An exposed helical phenylalanine marked the binding site on the target, a DUF6883 domain-containing protein from Dethiosulfovibrio. The binder was a nanobody (VHH), and both chains are numbered sequentially, without an antibody numbering scheme. All structures and effects on binding described here came from computation, not from experiment.

Target sequence: MASLNNLTIEIPEAKIFRYALNEQHPSGKHKAFVFESVLGFNSSNGDKLIEKIKAAVLQNVDRLTEKGRTPDGSLRYELILEIEGENGRVAKVLTAWQKIGSTLRLVTIHVCKNR

Starting nanobody: QVQLVESGGGLVQAGGSLRLSCAASGFTSSINIMHWYRQAPGKEREWVAAITSGGGRTHYADSVKGRFTISRDNAKNTVYLQMNSLKPEDTAVYYCNVDEFLPGGEYDEYWGQGTQVTVSS

A model of the two together, with the target as the first chain:
Amino acid sequence: MASLNNLTIEIPEAKIFRYALNEQHPSGKHKAFVFESVLGFNSSNGDKLIEKIKAAVLQNVDRLTEKGRTPDGSLRYELILEIEGENGRVAKVLTAWQKIGSTLRLVTIHVCKNR
Amino acid sequence: QVQLVESGGGLVQAGGSLRLSCAASGFTSSINIMHWYRQAPGKEREWVAAITSGGGRTHYADSVKGRFTISRDNAKNTVYLQMNSLKPEDTAVYYCNVDEFLPGGEYDEYWGQGTQVTVSS
Repeated sequence: MASLNNLTIEIPEAKIFRYALNEQHPSGKHKAFVFESVLGFNSSNGDKLIEKIKAAVLQNVDRLTEKGRTPDGSLRYELILEIEGENGRVAKVLTAWQKIGSTLRLVTIHVCKNR
Repeated sequence: QVQLVESGGGLVQAGGSLRLSCAASGFTSSINIMHWYRQAPGKEREWVAAITSGGGRTHYADSVKGRFTISRDNAKNTVYLQMNSLKPEDTAVYYCNVDEFLPGGEYDEYWGQGTQVTVSS
């Protein structure tokens, strides 16, 4: 297992604002609707979502689960976080990451589906 | 358990209008997102419109903007799709779909059985 110490967390703004919270994205609209309805996050307060994810992943590094490799050979990890939204609700949020050196870069985020 | 029943489909001339209804029951949570999808023969199912339970926000696929209107009556747990200026390309089975947020922090997805809309030229 690769070292997970001294990680730098990178959350590309495009993953949050142009996809996960983008009500206009053809394939991402579902995620944006769920994030807003469930947690109260949208494009106007997405920076708060970024801050919560960064803090939560750093506090839960021991729960990162290795999920193989990306096409470029980087290790992939997943971590389900409990995120409290702007409206006080808590949801399970799947976060998927790739590790590039000492950087953990966000690849995917969505509210967890049960069925 | 959520159940969804669509109605209001039928045969209509191009340029005409139809209103679809989706009656929902069995919600255990007040937080949900209701959608319409459609599937034409030989094509993949496509998303058409969505409406949230809170805030009253609506969203539409580009192909239907300005022609279709989604609305809901929360007292009746019913969502509507008003379809105006119908085109033969709108011919499809229309499906009601809902995402229901659960207290455990996940959501469930449910589908109706569909209602046929046929637009003749």

In the starting model, binder Ile33, Trp47, Ala50 and His59 surrounded that phenylalanine, target Phe33, while binder Arg57 formed salt bridges with target Glu23 and Glu36. Binder Phe101 rested against target Val38 and Ala91, and the following stretch of CDR3 ran along the target's C-terminal tail, Val111 to Arg115. Each variant was made from, and compared with, the current lead, initially this design.

## Variant 1

When Arg57→Ser and Phe101→Tyr were applied, contact with the target was predicted to weaken. No reliable binding geometry emerged. Serine could not reproduce the salt bridges to target Glu23 and Glu36, and tyrosine brought a hydroxyl to the nonpolar patch at target Val38 and Ala91. Either may have contributed.

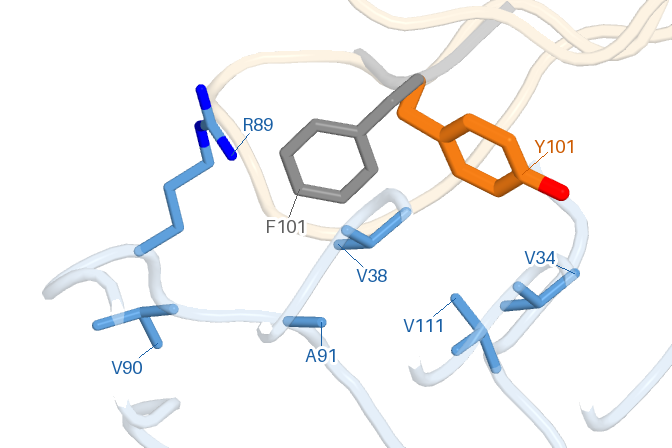
Phe101→Tyr near target Val38, Arg89 and Ala91, with the old side chain gray, the new one orange and target residues blue. Only one of the repeated predictions is pictured each time, with dashes for its possible hydrogen bonds; only those that persist from model to model count as bonds in the text.

## Variant 2

Predicted binding with Thr52→Asn and Tyr107→Leu improved, and this variant became the current lead. In CDR2, threonine had only grazed target Ser37, whereas asparagine lay against target Phe33. Leucine gave up tyrosine's packing against target Cys112 but still met Val111 and Lys113, and kept the backbone hydrogen bonds to Cys112 and Asn114. The tail apparently did not need an aromatic ring here.

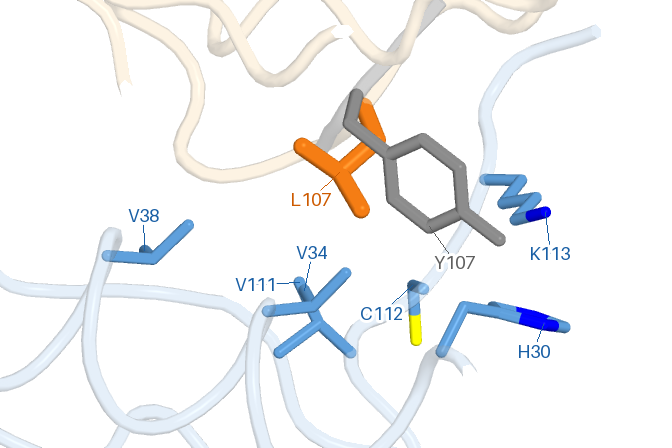
Tyr107→Leu beside target Val111, Cys112 and Lys113.

## Variant 3

Ile31→Tyr, Asn52→Thr and Phe101→Val made the nanobody bind worse in the model. In CDR1, tyrosine added a hydrogen bond to the backbone of target Ser37, and threonine still touched target Phe33. Valine, however, reached only target Val38, losing Arg89 and Ala91, which suggested that it was too small for this patch.

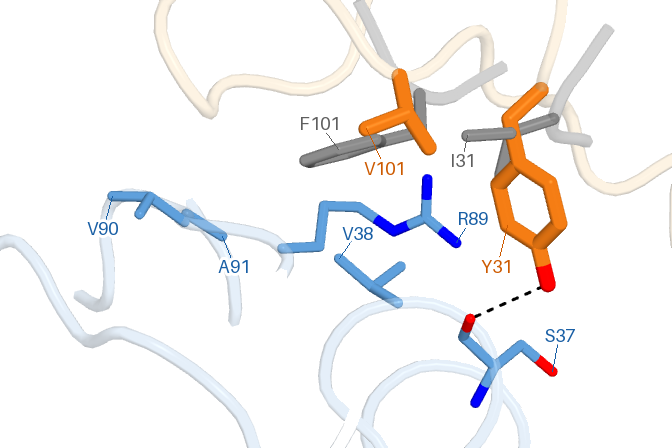
Phe101→Val and Ile31→Tyr near target Ser37, Val38, Arg89 and Ala91.

## Variant 4

Computed affinity following Glu106→Asp, Asp108→Val and Glu109→Arg fell sharply relative to the current lead, and the complex could not be placed with confidence. Valine could not replace Asp108's hydrogen bond to target Asn114, and arginine put a positive charge where Glu109 had paired with target Lys113. Removing acids beside this basic tail was plausibly costly.

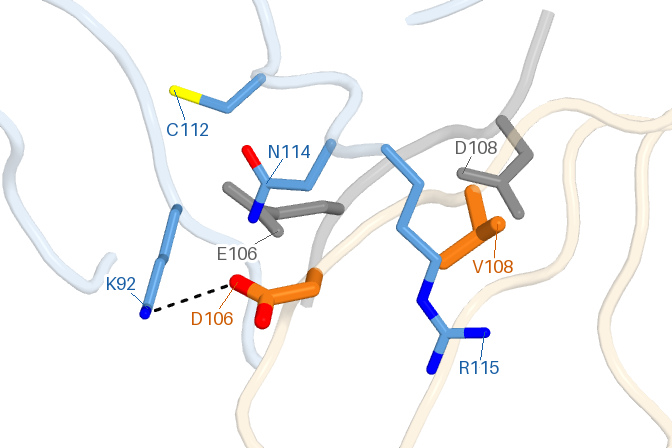
Glu106→Asp and Asp108→Val beside target Lys92, Asn114 and Arg115.

## Variant 5

With Ile33→Thr, Asn52→Gln and Asp108→Ile, affinity was expected to drop greatly. The binding mode became uncertain. Binder Ile33 and Asn52 had both adjoined target Phe33, and Asp108 had bonded to target Asn114, so the helix and tail contacts may have been disturbed together.

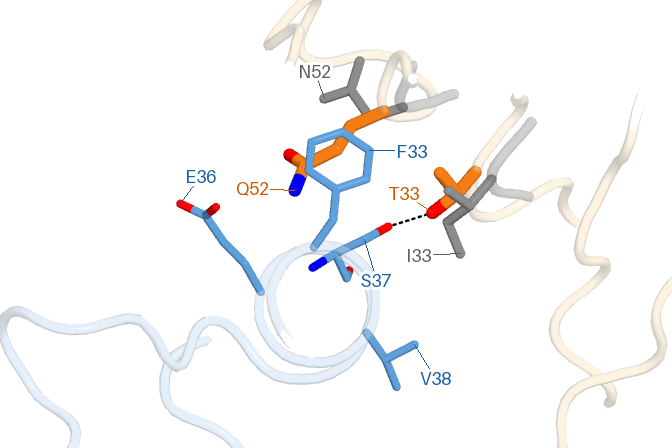
Ile33→Thr and Asn52→Gln near target Phe33, Glu36 and Ser37.

## Variant 6

Once Met34→Ser, Arg57→Thr and Gly104→Asp were introduced, modelled binding weakened greatly, leaving no dependable pose. Binder Met34 and Gly104 had made little or no target contact, although either could have influenced the nanobody's shape. The clearest loss was Arg57, which had leaned on target Phe33 and paired with Glu36.

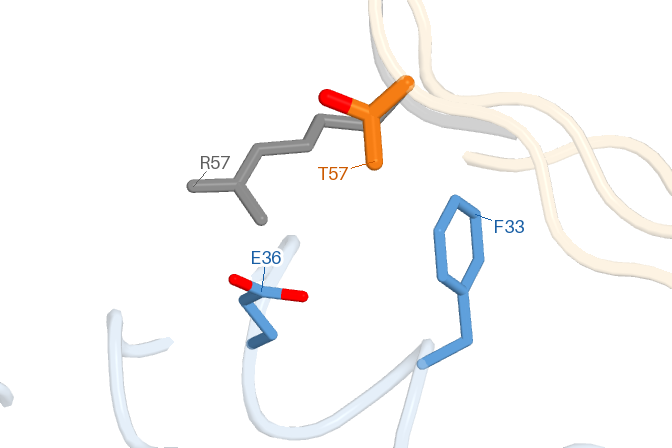
Arg57→Thr near target Phe33 and Glu36, with the variant laid onto the earlier design's pose.

## Variant 7

Predicted binding with Ile31→Phe, Phe101→Met and Leu107→Tyr worsened. Phe31 gained target Val38 and Tyr107 regained target Cys112, but methionine, like valine earlier, lost target Arg89 and Ala91. A broad ring seemed to cover that patch better than a flexible chain did.

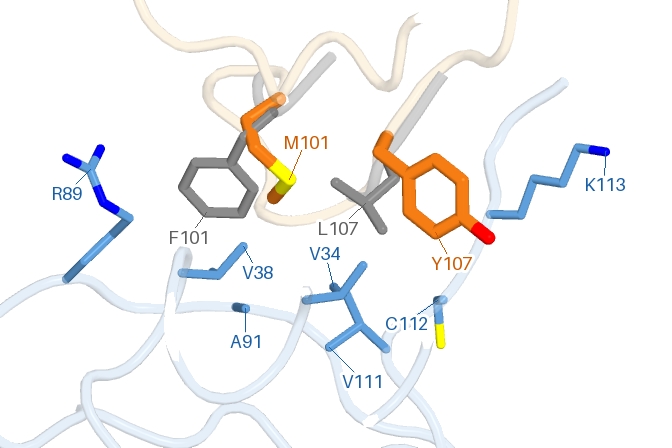
Leu107→Tyr and Phe101→Met among target Val38, Arg89, Ala91, Val111 and Cys112.

## Variant 8

His59→Tyr, Leu107→Ser and Asp108→Leu left the nanobody a much poorer predicted binder, with no trustworthy arrangement on the target. His59 had hydrogen-bonded to the backbone of target Glu23, and the larger tyrosine may not have fitted. Serine offered little surface to target Val111, and leucine could not take over the side-chain hydrogen bond to target Asn114.

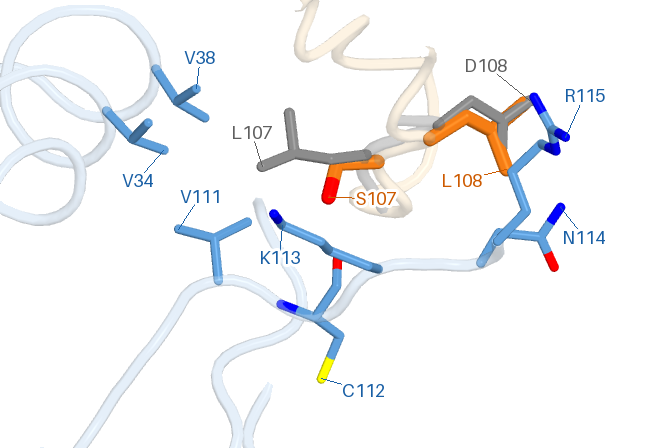
Leu107→Ser and Asp108→Leu along target Val111 to Arg115, superposed on the earlier design's pose.

## Variant 9

Against the current lead, computed affinity following Ile31→Phe, Gly55→Asp and Glu109→Gly increased, and all three were carried forward. Phenylalanine extended isoleucine's contact with target Arg89 to Ser37 and Val38, while binder Asn52 gained a hydrogen bond to Ser37. Asp55 made no lasting contact. Glycine gave up the salt bridge to target Lys113 but retained the backbone bond to Arg115, so that charge pair appeared dispensable.

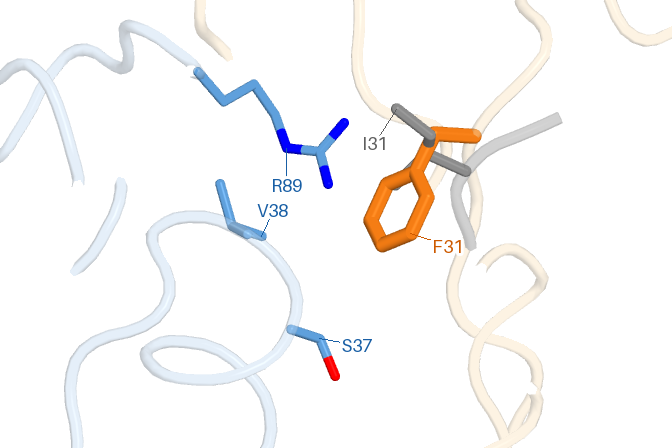
Ile31→Phe beside target Ser37, Val38 and Arg89.

## Variant 10

With Arg57→His, Glu106→Trp and Gly109→Gln, affinity was expected to decrease. Histidine stayed against target Phe33 but lost the salt bridge to Glu36, and glutamine lost the backbone bond to target Arg115. Tryptophan added contact with target Asn114, yet removed a negative charge near Lys92. The extra surface apparently did not offset the polar losses.

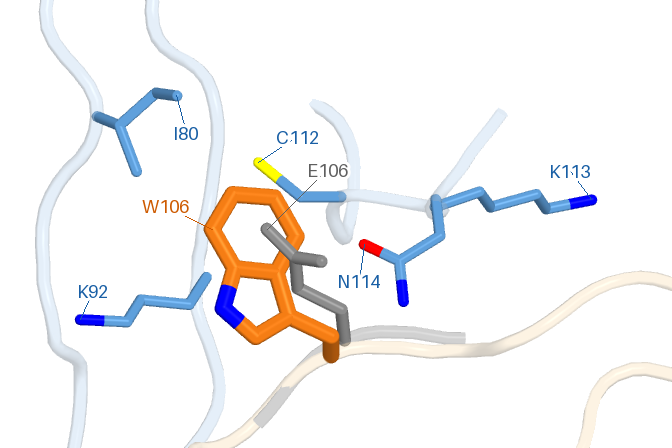
Glu106→Trp beside target Lys92, Cys112 and Asn114.

## Variant 11

When Gly105→Lys and Gly109→Ile were applied, the interface was predicted to weaken. The backbone hydrogen bond from position 105 to target Lys92 disappeared, and binder Gly104 bonded to target Val90 instead, suggesting a shifted loop. Isoleucine touched target Lys113 but lost the backbone bond to Arg115. The glycines may have allowed a conformation that larger residues resisted.

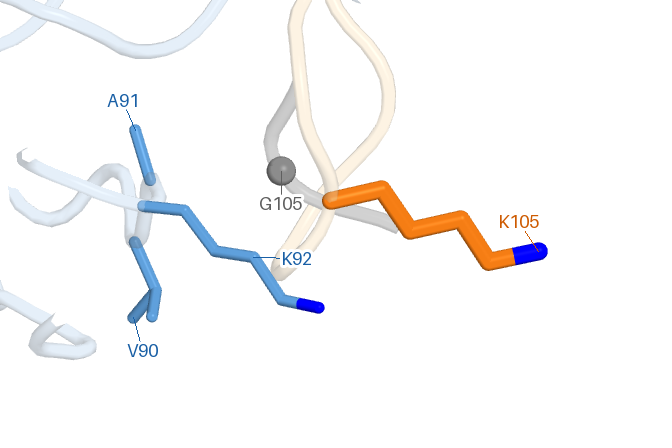
Gly105→Lys beside target Val90, Ala91 and Lys92.

## Variant 12

Modelled binding with Phe101→Trp, Leu107→Glu and Gly109→Tyr deteriorated greatly, and the docking was unresolved. Glutamate placed a charge where leucine had met the nonpolar target Val111. Tryptophan may have crowded target Val38 and Ala91, and tyrosine may have hindered the backbone's approach to target Arg115.

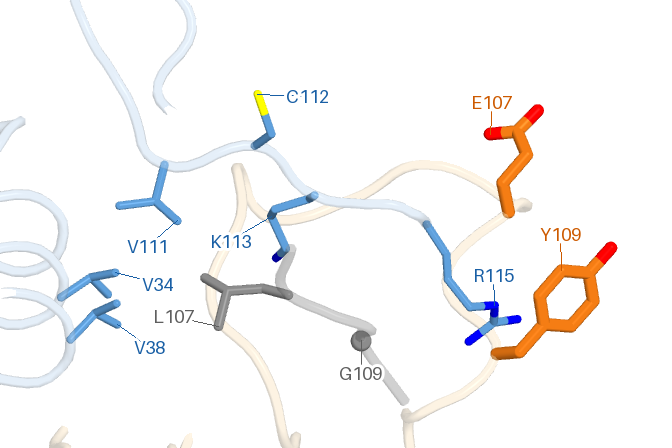
Leu107→Glu and Gly109→Tyr near target Val111, Lys113 and Arg115, overlaid on the earlier design's pose.

## Variant 13

Asn52→Arg, Arg57→Lys and Gly104→Thr made the nanobody bind better in the model, establishing a new lead. Arg52 kept the hydrogen bond to target Ser37, lay against Phe33 and added a salt bridge to Glu36. Lys57 paired with both target Glu23 and Glu36, where arginine had held only the latter. Thr104, like glycine, merely brushed target Lys92. Fuller charge matching probably explained the gain, though no mutation was tested alone.

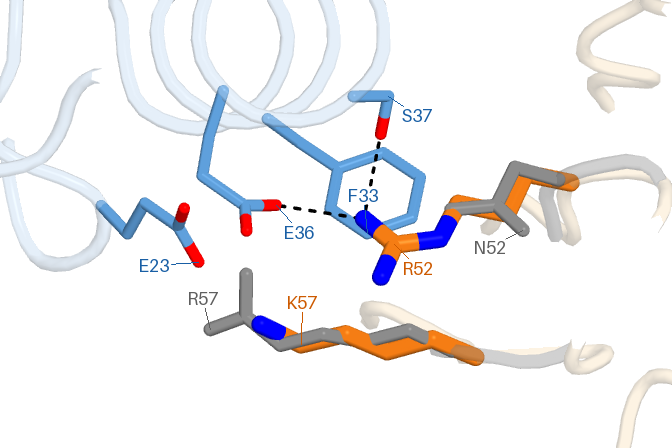
Arg57→Lys and Asn52→Arg among target Glu23, Phe33, Glu36 and Ser37.

## Variant 14

Computed affinity following Arg52→Asp, Lys57→Arg and Leu107→Tyr fell far below that of the current lead. Aspartate still bonded to target Ser37 but lost Phe33 and the salt bridge to Glu36, which it would tend to repel. Arg57 did not engage target Glu23. Tyrosine again added target Cys112 without rescuing the variant.

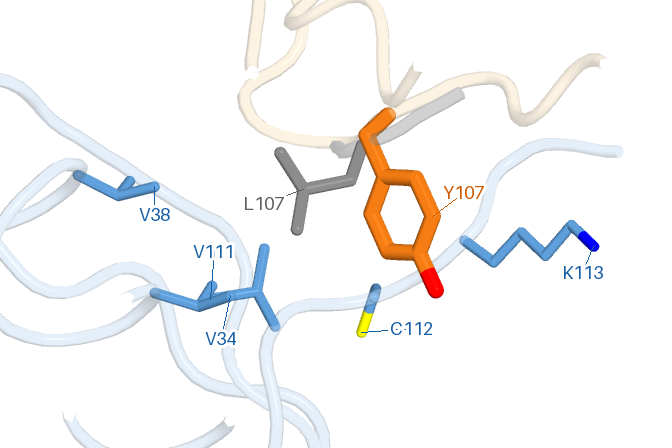
Leu107→Tyr near target Val38, Val111, Cys112 and Lys113.

## Variant 15

With Ala50→Arg, His59→Phe and Glu106→Gln, a large decrease in affinity was expected. Arginine gained a hydrogen bond to target His30, but its bulk may have disturbed neighbors, since binder Lys57 left target Phe33. Phe59 kept only target Phe33, losing Lys29 and the bond to Glu23's backbone. Glutamine preserved glutamate's contacts, including target Lys92, but not its charge.

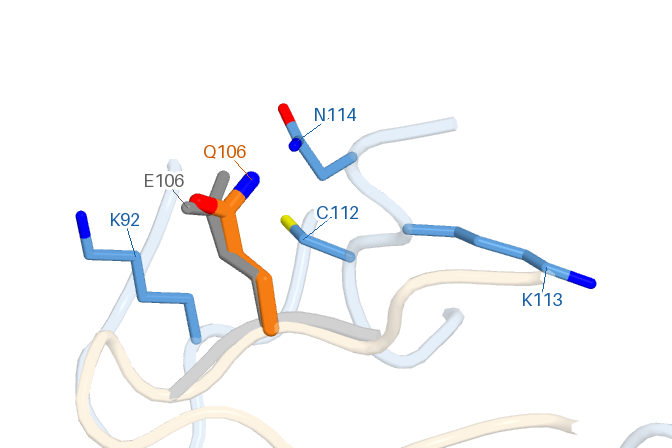
Glu106→Gln beside target Lys92, Cys112 and Asn114.

## Variant 16

When Ile33→Leu, Gly105→Leu and Leu107→Gln were applied, predicted binding weakened greatly and no credible pose remained. Leucine altered the shape fitted against target Phe33, Val34 and Ser37. The other mutations added bulk where Gly105 had bonded to target Lys92 and polarity beside target Val111. Their effects could not be separated.

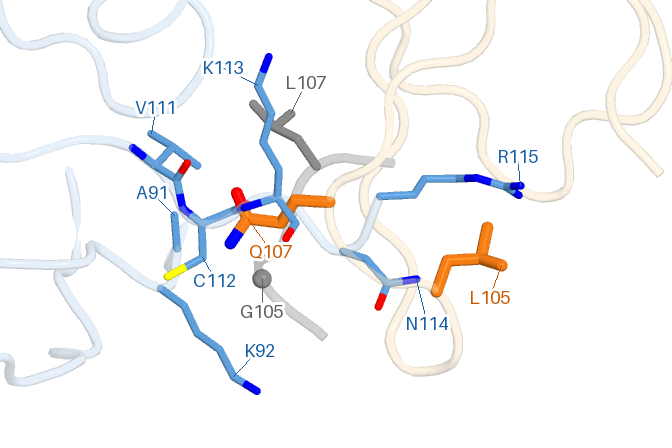
Leu107→Gln and Gly105→Leu near target Lys92, Val111 and Lys113, placed on the earlier design's pose.

## Variant 17

Predicted binding with Asp99→Gly, Leu107→Met and Tyr110→Lys worsened substantially. Glycine removed a salt bridge to target Lys113, and lysine lost tyrosine's contact with target Arg115. Methionine kept the backbone bonds but exchanged target Val111 and Lys113 for Val38, while binder Asp108 released target Asn114 and Arg115. Backbone pairing alone seemed insufficient to hold the tail firmly.

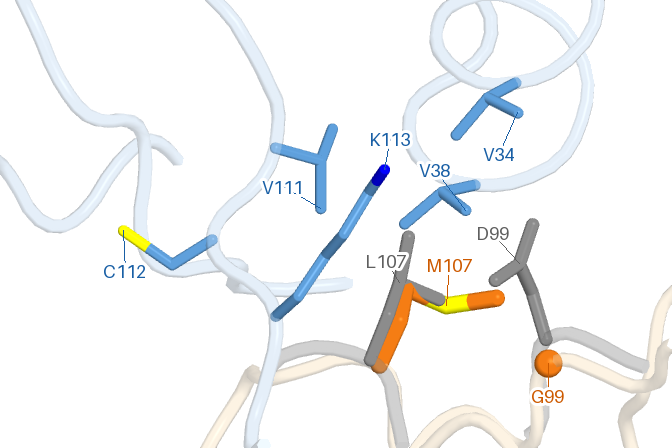
Leu107→Met and Asp99→Gly near target Val38, Val111 and Lys113.

## Final design and site preferences

Variant 13 was the best design overall, with a confidently modelled interface and far better predicted binding than the start. It carried Ile31→Phe, Thr52→Arg, Gly55→Asp, Arg57→Lys, Gly104→Thr, Tyr107→Leu and Glu109→Gly.

Final sequence: QVQLVESGGGLVQAGGSLRLSCAASGFTSSFNIMHWYRQAPGKEREWVAAIRSGDGKTHYADSVKGRFTISRDNAKNTVYLQMNSLKPEDTAVYYCNVDEFLPTGELDGYWGQGTQVTVSS

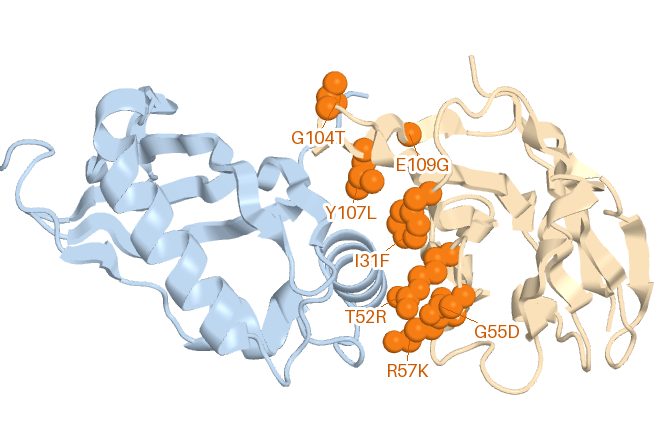
The whole final complex, with the target pale blue, the binder pale orange and side chains differing from the start as orange spheres.

Because mutations came in groups, each preference remained an inference. Around target Phe33, the predictions favored close-fitting binder Ile33, Ala50 and His59, with long basic side chains at 52 and 57 to meet target Glu23 and Glu36. At target Ser37, Val38, Arg89 and Ala91, they favored phenylalanines at binder positions 31 and 101.

Along target Lys92 and the basic tail, they favored backbone pairing through binder Gly105 and Leu107, with leucine's nonpolar side chain against target Val111. Acids at binder 99, 106 and 108, glycine at 109 and tyrosine at 110 completed that surface.

The predictions argued against an acid at binder position 52, short or neutral residues at 57, bulk at 50 or 105, replacing Phe101, polar residues at 107 and hydrophobic ones at 108.